# Reading a nanobody interface on a bacterial nucleotidyltransferase, one substitution at a time

The surface this binder covers is a greasy helical patch with charged residues around it, next to the edge of a strand and a nearby loop. It belongs to a bacterial nucleotidyltransferase, one of a family of enzymes that transfer nucleotide groups. The binder is a nanobody, a single antibody domain that makes contact mostly through its three CDR loops. Everything below about structure or binding is computed; nothing has been measured at the bench.

Target sequence: MTPRTLSRDDILAELRRLKPELSRRYGVNRMALFGSFAKGEARPGSDIDVVVELDEPDLFALVHIKEELESALRCSVDIIPYTELMNGFLKARIQREAVYV

Starting nanobody: QVQLVETGGGLVQAGGSLRLSCAASGNTSSIKMMGWYRQAPGKQRELVAAIKKDGDAWYADSVQGRFTISRDNAKNAVYLQMNSLTPEDTAVYFCNAHGIDISPGNKLKEYWGQGTQVTVSS

Residue numbers simply count along each chain as shown, so they won't match standard antibody numbering.

On the target, L59, F60, L62 and V63 form the greasy helical patch, with H64, K66, E67 and E70 as its polar neighbours. The strands contribute D49, D78, I79, I80 and P81. In the starting model, the binder's M33 (CDR1) and A50, K52, D56 and W58 (CDR2) all gather around the target's F60. CDR3 does the rest: H98 leans on V63, I100 on P81, and L108 sits among L62, V63 and I79. K107 forms salt bridges with D49 and D78, E110 forms one with K66, and N106 hydrogen-bonds to the backbone of P81. From the framework, Y37 hydrogen-bonds to E67.

Each step is compared with the best design so far, which I'll call the parent.

## 1. K to D at position 32, H to Y at position 98

Under K to D at position 32 and H to Y at position 98, the interface with the target is predicted to become stronger, so this pair is carried forward. Position 32, in CDR1, only grazes the target's L59 before and after. The visible change is in CDR3: H98 rests on V63, while Y98 covers both V63 and K66. The larger aromatic ring probably helps by covering more surface, but the two substitutions arrive together and the credit can't be divided.

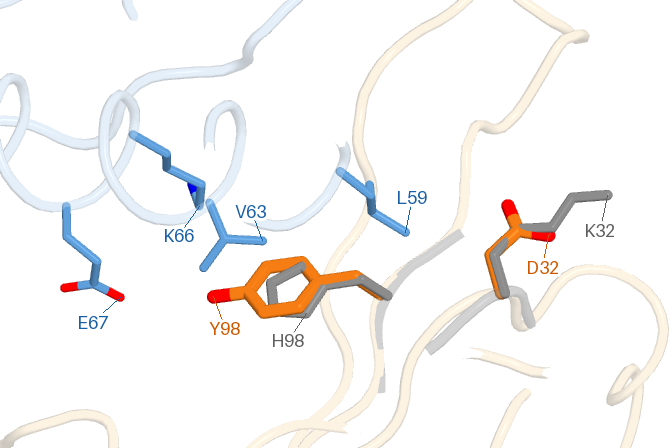
Step 1, K to D at 32 and H to Y at 98, near the target's L59, V63, K66 and E67; old side chains are gray, new ones orange and target residues blue. Each close-up shows one of several predicted models, with close polar atoms joined by dashes; the text goes by what most predictions agree on, which may be fewer bonds.

## 2. A to Y at position 50, D to E at position 56, Y to H at position 98

Model output for A to Y at 50, D to E at 56 and Y to H at 98: impaired predicted binding to the target. The parent stays. In CDR2, Y50 still packs against F60 as A50 did, and E56 makes fuller contact with F60 than D56. In CDR3, H98 keeps V63 but loses K66, and the binder's E110 now sits near the target's E67, a like charge. The smaller ring at 98 may be part of the problem, though three changes at once leave that open.

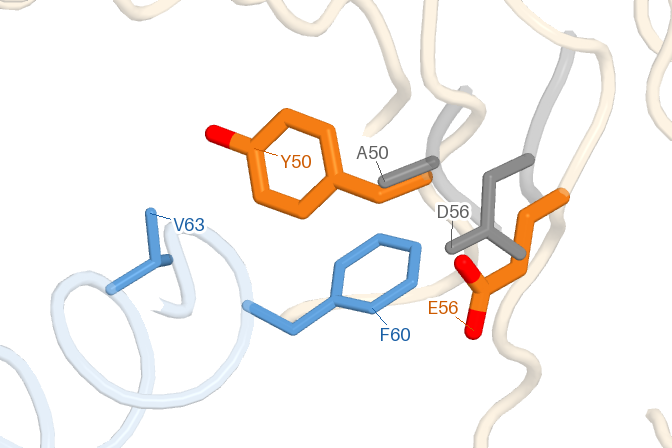
Step 2, A to Y at 50 and D to E at 56, near the target's F60 and V63.

## 3. D to S at position 56, L to P at position 108, E to Y at position 110

With D to S at 56, L to P at 108 and E to Y at 110 in place, the binder is predicted to underperform the parent by a wide margin, and it is dropped. In the parent, D56 grazes F60, L108 fills the space among L62, V63 and I79 while its backbone hydrogen-bonds with that of I79, and E110 pairs with K66. The model can't place the variant reliably, so its new contacts can't be read. Proline is a poor stand-in where a backbone hydrogen bond is needed, which may contribute, but the blame can't be assigned.

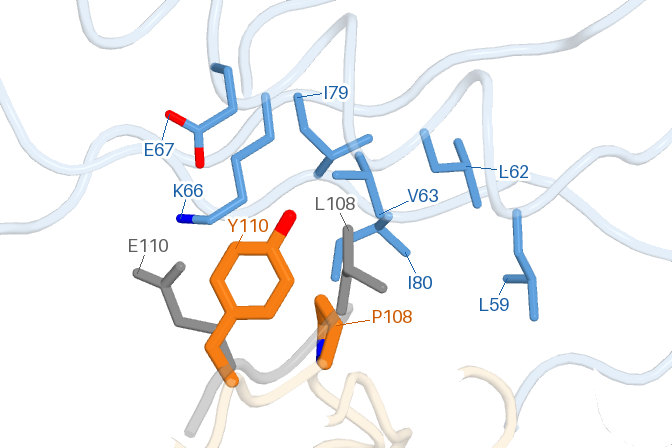
Step 3, L to P at 108 and E to Y at 110, near the target's L59, L62, V63, K66, E67, I79 and I80.

## 4. Y to R at position 98

Our calculations indicate that Y to R at position 98 strongly disfavors complex formation with the target. The parent keeps its tyrosine. R98 still packs on V63 and gains a salt bridge with E67, which looks attractive on paper. Elsewhere, though, E110 loses its salt bridge with K66 and L108 loses its packing on I79, while D32 settles on L59. A likely reason is that a positive side chain is unwelcome so close to the target's K66.

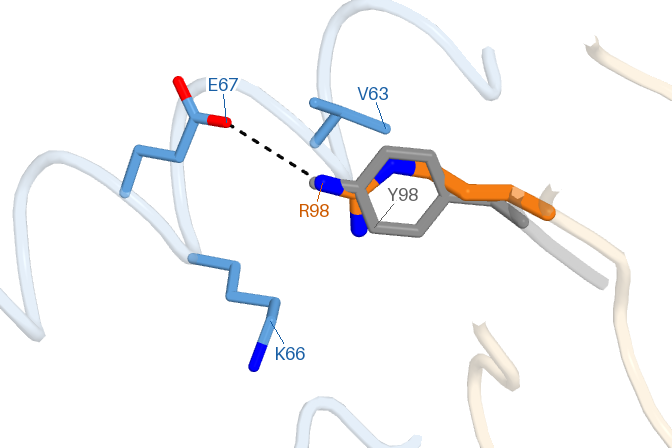
Step 4, Y to R at 98, near the target's V63, K66 and E67.

## 5. K to Y at position 107, L to I at position 108

Relative to the parent, K to Y at 107 with L to I at 108 makes the nanobody a much poorer predicted binder of the target, so neither is kept. K107 holds salt bridges with D49 and D78; Y107 packs on I80 instead. I108 keeps L62 and I79 but loses V63 and the backbone hydrogen bond with I79. I100 also lets go of P81, while K52 gains a salt bridge with the target's D58. Tyrosine has no positive charge to offer the two aspartates, a plausible part of the loss, but this pair doesn't show how much each change matters.

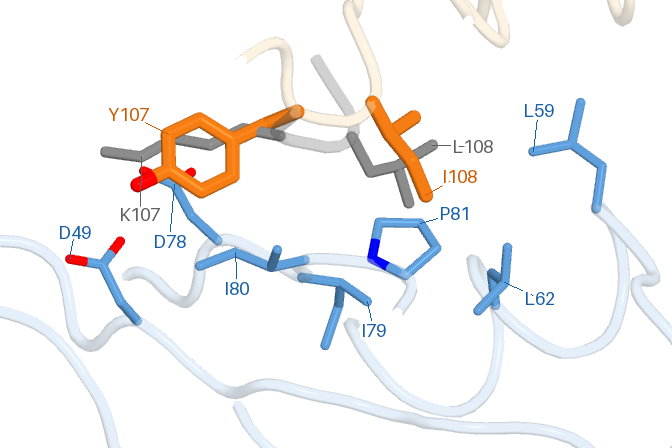
Step 5, K to Y at 107 and L to I at 108, near the target's D49, L59, L62, D78, I79, I80 and P81.

## 6. Y to M at position 98

Next to the parent, the Y to M variant at position 98 is predicted to bind the target worse, and the tyrosine stays. M98 remains on V63 but no longer reaches K66; D32 picks up packing on L59, which doesn't make up for it. Methionine is greasy enough for V63, so the missing piece may be the broad aromatic ring.

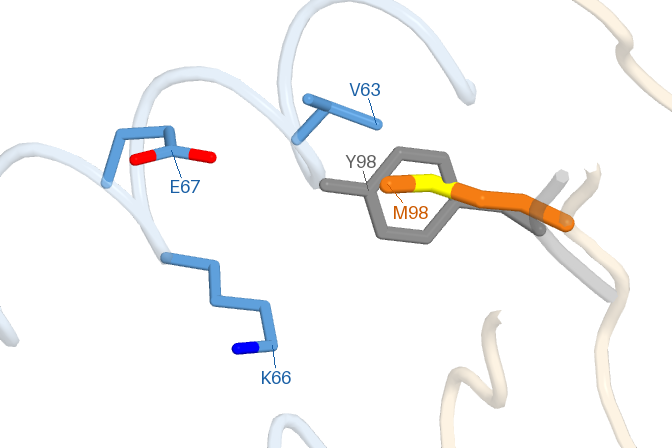
Step 6, Y to M at 98, near the target's V63, K66 and E67.

## 7. Y to R at position 98, N to R at position 106, L to F at position 108

Under Y to R at 98, N to R at 106 and L to F at 108, the interface is predicted to become much weaker. The parent is unchanged. All three positions are in CDR3. In the parent, Y98 covers V63 and K66, N106 hydrogen-bonds to the backbone of P81 and packs on M86, and L108 sits among L62, V63 and I79. The variant has no reliable modelled pose, so there are no new contacts to interpret. R98 alone already carries a large predicted penalty in step 4, which leaves the effects of R106 and F108 unresolved.

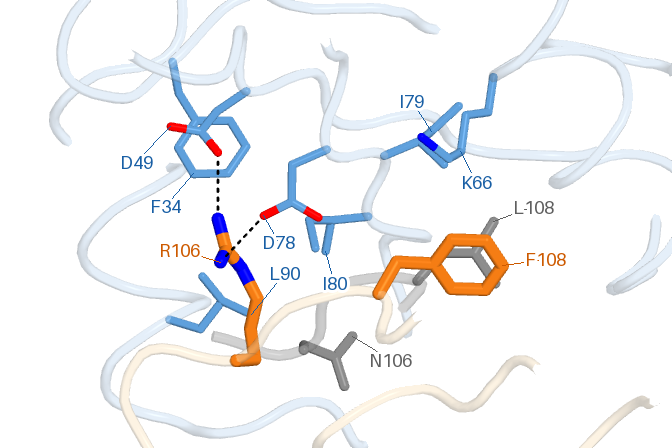
Step 7, N to R at 106 and L to F at 108, near the target's F34, D49, K66, D78, I79, I80 and L90.

## 8. L to I at position 108

Model output for L to I at position 108: severely impaired predicted binding to the target. Leucine stays in the parent. This isolates half of step 5, and that half is damaging by itself. I108 keeps L62, I79 and the backbone hydrogen bond, but loses V63. I100 again drops P81, and K52 again gains a salt bridge with D58. The two side chains are equally greasy and equal in size, so the likely difference is shape: this pocket seems to suit leucine's.

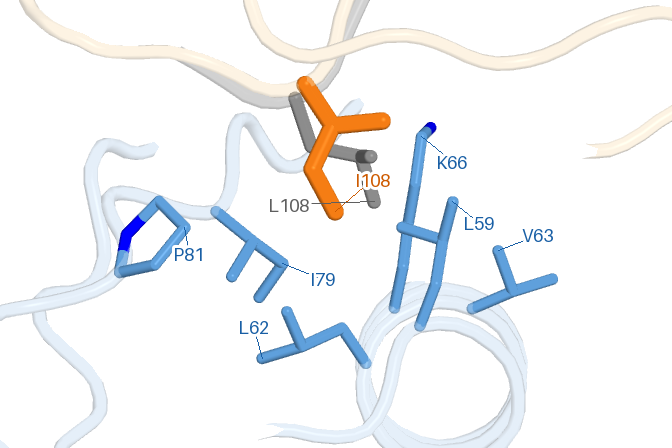
Step 8, L to I at 108, near the target's L59, L62, V63, K66, I79 and P81.

## 9. G to T at position 105

With G to T at position 105 in place, the binder is predicted to outbind the parent, and T105 is carried forward. This CDR3 residue only brushes I80 and L90, both before and after. The one gain is next door but one, where K107 keeps its salt bridges and now also packs on I80. Threonine's extra bulk may help settle the loop here, but contacts this small don't fully explain the improvement.

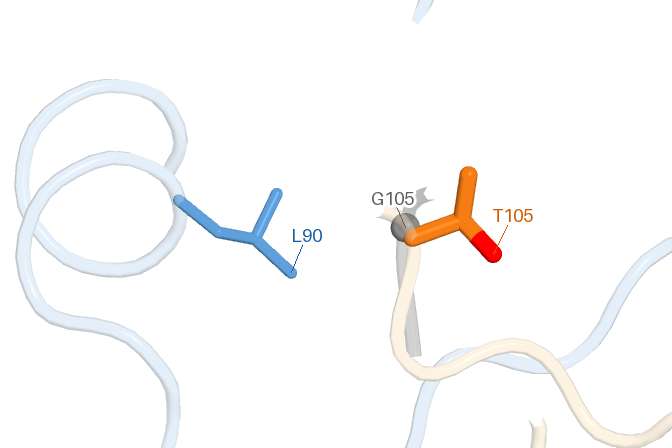
Step 9, G to T at 105, near the target's L90.

## 10. D to N at position 56, L to N at position 108

Our calculations indicate that D to N at 56 with L to N at 108 strongly disfavors complex formation with the target. Neither is kept. D56 packs on F60 in the parent, and L108 is surrounded by L62, V63 and I79. The variant's pose is too uncertain to read. Putting a polar asparagine where greasy residues close in is a reasonable suspect, though N56 came along too.

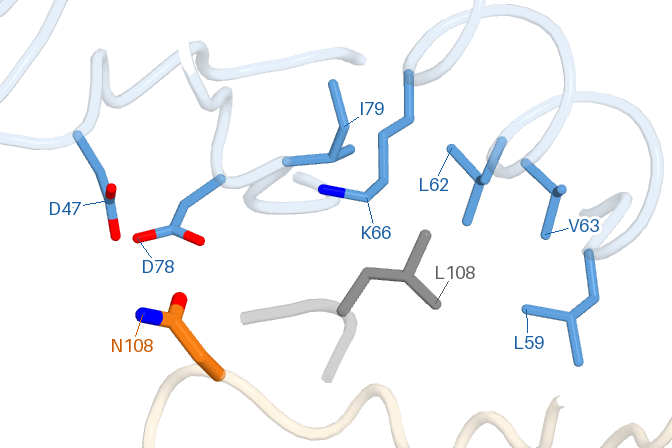
Step 10, L to N at 108, with the variant laid onto the parent's pose, near the target's D47, L59, L62, V63, K66, D78 and I79.

## 11. E to L at position 110

Relative to the parent, E to L at position 110 makes the nanobody a much poorer predicted binder of the target, so E110 remains. E110, late in CDR3, forms a salt bridge with K66 but sits near the like-charged E70. L110 still packs on K66 without the charge pairing. Y98 also loses K66, and L108 loses I79. A bulky greasy side chain is probably a poor match for this charged corner.

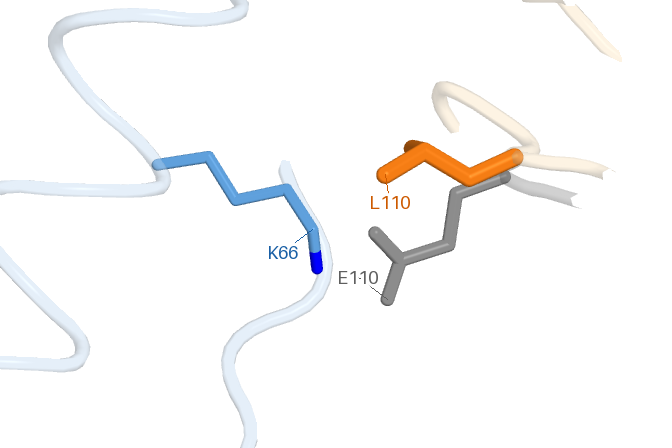
Step 11, E to L at 110, near the target's K66.

## 12. Y to R at position 98

Next to the parent, the Y to R variant at position 98 is predicted to bind the target far worse. Tyrosine stays. This repeats step 4, now with T105 present. R98 again packs on V63 and pairs with E67, and E110 is no longer crowded by E70. Those contacts look favorable, so they don't explain the loss; repulsion from K66 remains the simplest guess.

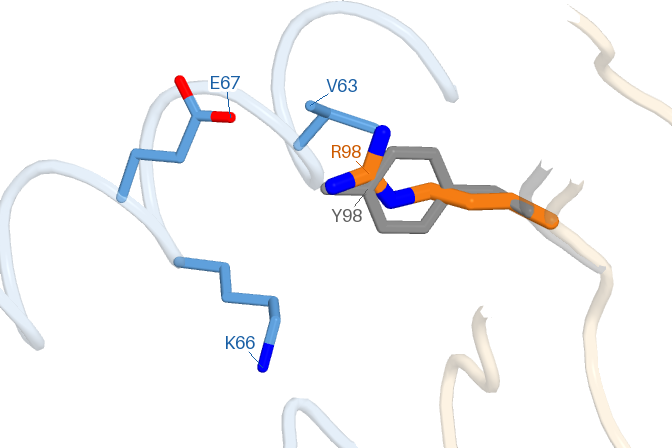
Step 12, Y to R at 98, near the target's V63, K66 and E67.

## 13. A to T at position 57, W to E at position 58, P to R at position 104

Under A to T at 57, W to E at 58 and P to R at 104, the interface is predicted to become stronger, and all three are carried forward. In CDR2, T57 grazes F60 just as A57 did. W58 packs on F60 and H64; E58 keeps both and adds a hydrogen bond to H64. In CDR3, P104 brushes L90, whereas R104 has no steady contact. Y98 loses K66. The polar match between E58 and H64 is the clearest gain, but the three substitutions aren't separated.

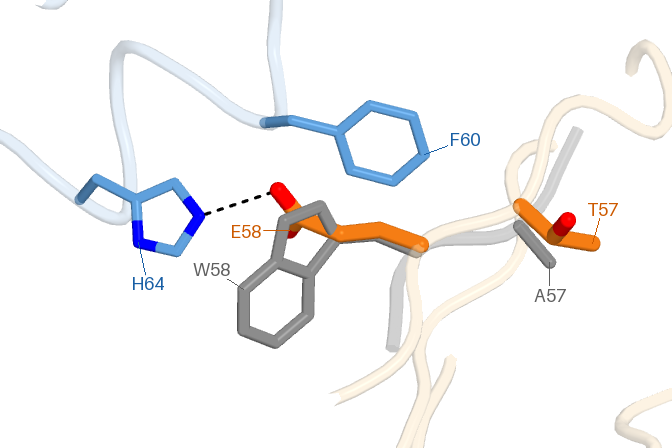
Step 13, A to T at 57 and W to E at 58, near the target's F60 and H64.

## 14. M to L at position 33, M to N at position 34

Model output for M to L at 33 with M to N at 34: essentially unaltered predicted binding to the target. The parent keeps both methionines. In CDR1, M33 packs on L59, F60 and V63; L33 keeps the first two. Position 34 has no steady target contact with either residue. K52 gains a salt bridge with D58 and Y98 regains K66, so small losses and gains may balance.

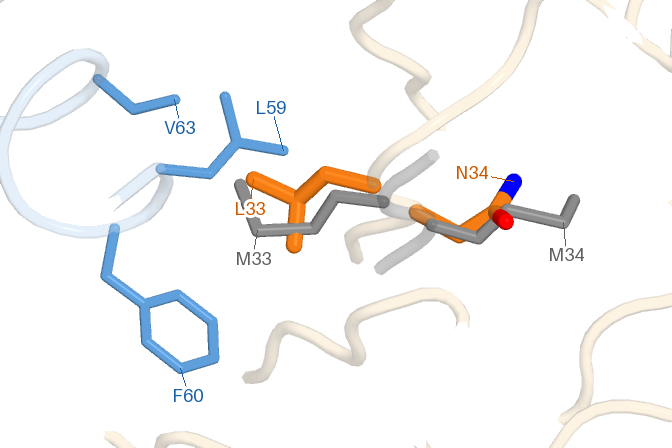
Step 14, M to L at 33 and M to N at 34, near the target's L59, F60 and V63.

## 15. M to L at position 33

With M to L at position 33 in place, the binder is predicted to match the parent, which stays as it was. L33 again holds L59 and F60 without V63, and A50 loses its packing on F60. Leucine and methionine are both greasy and similar in size, which probably explains why the swap is tolerated.

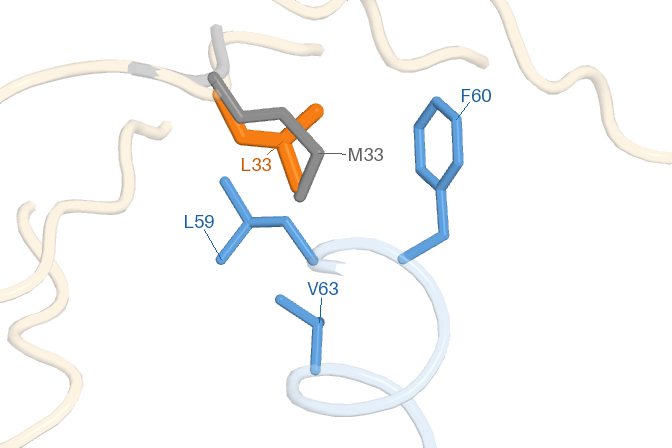
Step 15, M to L at 33, near the target's L59, F60 and V63.

## 16. E to A at position 110

Our calculations indicate that E to A at position 110 is roughly neutral toward complex formation with the target, so E110 stays. A110 makes no steady contact: the salt bridge with K66 goes, but so does the like charge near E70. Y98 regains K66. These effects may cancel.

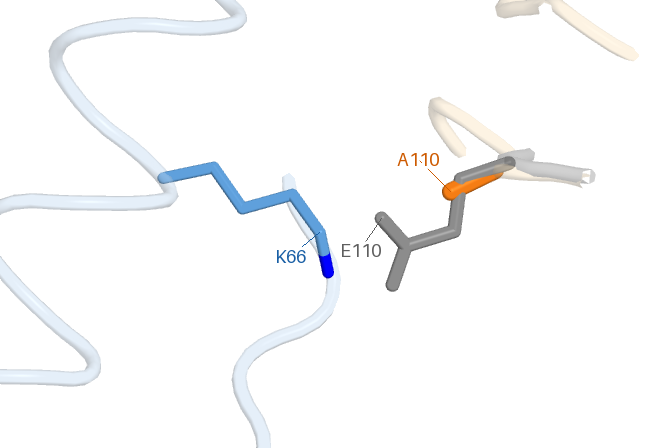
Step 16, E to A at 110, near the target's K66.

## The design that comes out on top

The best design is the parent from step 13. It carries D32, T57, E58, Y98, R104 and T105, and its predicted binding is far better than the starting nanobody's.

Final nanobody: QVQLVETGGGLVQAGGSLRLSCAASGNTSSIDMMGWYRQAPGKQRELVAAIKKDGDTEYADSVQGRFTISRDNAKNAVYLQMNSLTPEDTAVYFCNAYGIDISRTNKLKEYWGQGTQVTVSS

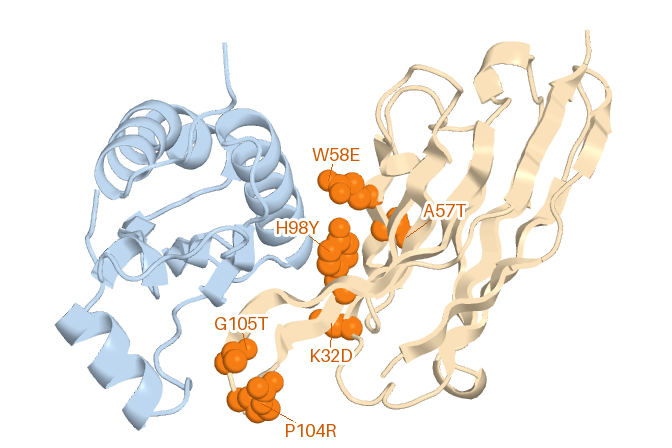
The whole final complex, with the target in pale blue, the binder in pale orange and the side chains that differ from the start as orange spheres.

## What this target wants from a binder

The predictions favor leucine at position 108 above all, set among the target's L62, V63 and I79. Isoleucine alone is costly there, and proline, phenylalanine and asparagine all appear in variants that do badly, though always with other changes.

At 98, they favor tyrosine over V63. Methionine is worse and arginine much worse, despite its salt bridge with E67, so avoid a positive charge beside K66. Histidine also looks inferior, but it was only ever compared alongside other changes.

K107 is worth keeping for D49 and D78, and N106 for the backbone of P81, although neither was tested alone. Threonine at 105 is favored on its own, for reasons the contacts only hint at.

Around F60, a greasy residue at 33 works, with methionine and leucine equivalent. Glutamate at 58 suits H64, but its benefit can't be separated from T57 and R104. At 110, glutamate and alanine are about equal, while leucine should be avoided: the salt bridge with K66 appears dispensable, but greasy bulk there does not appear to be tolerated.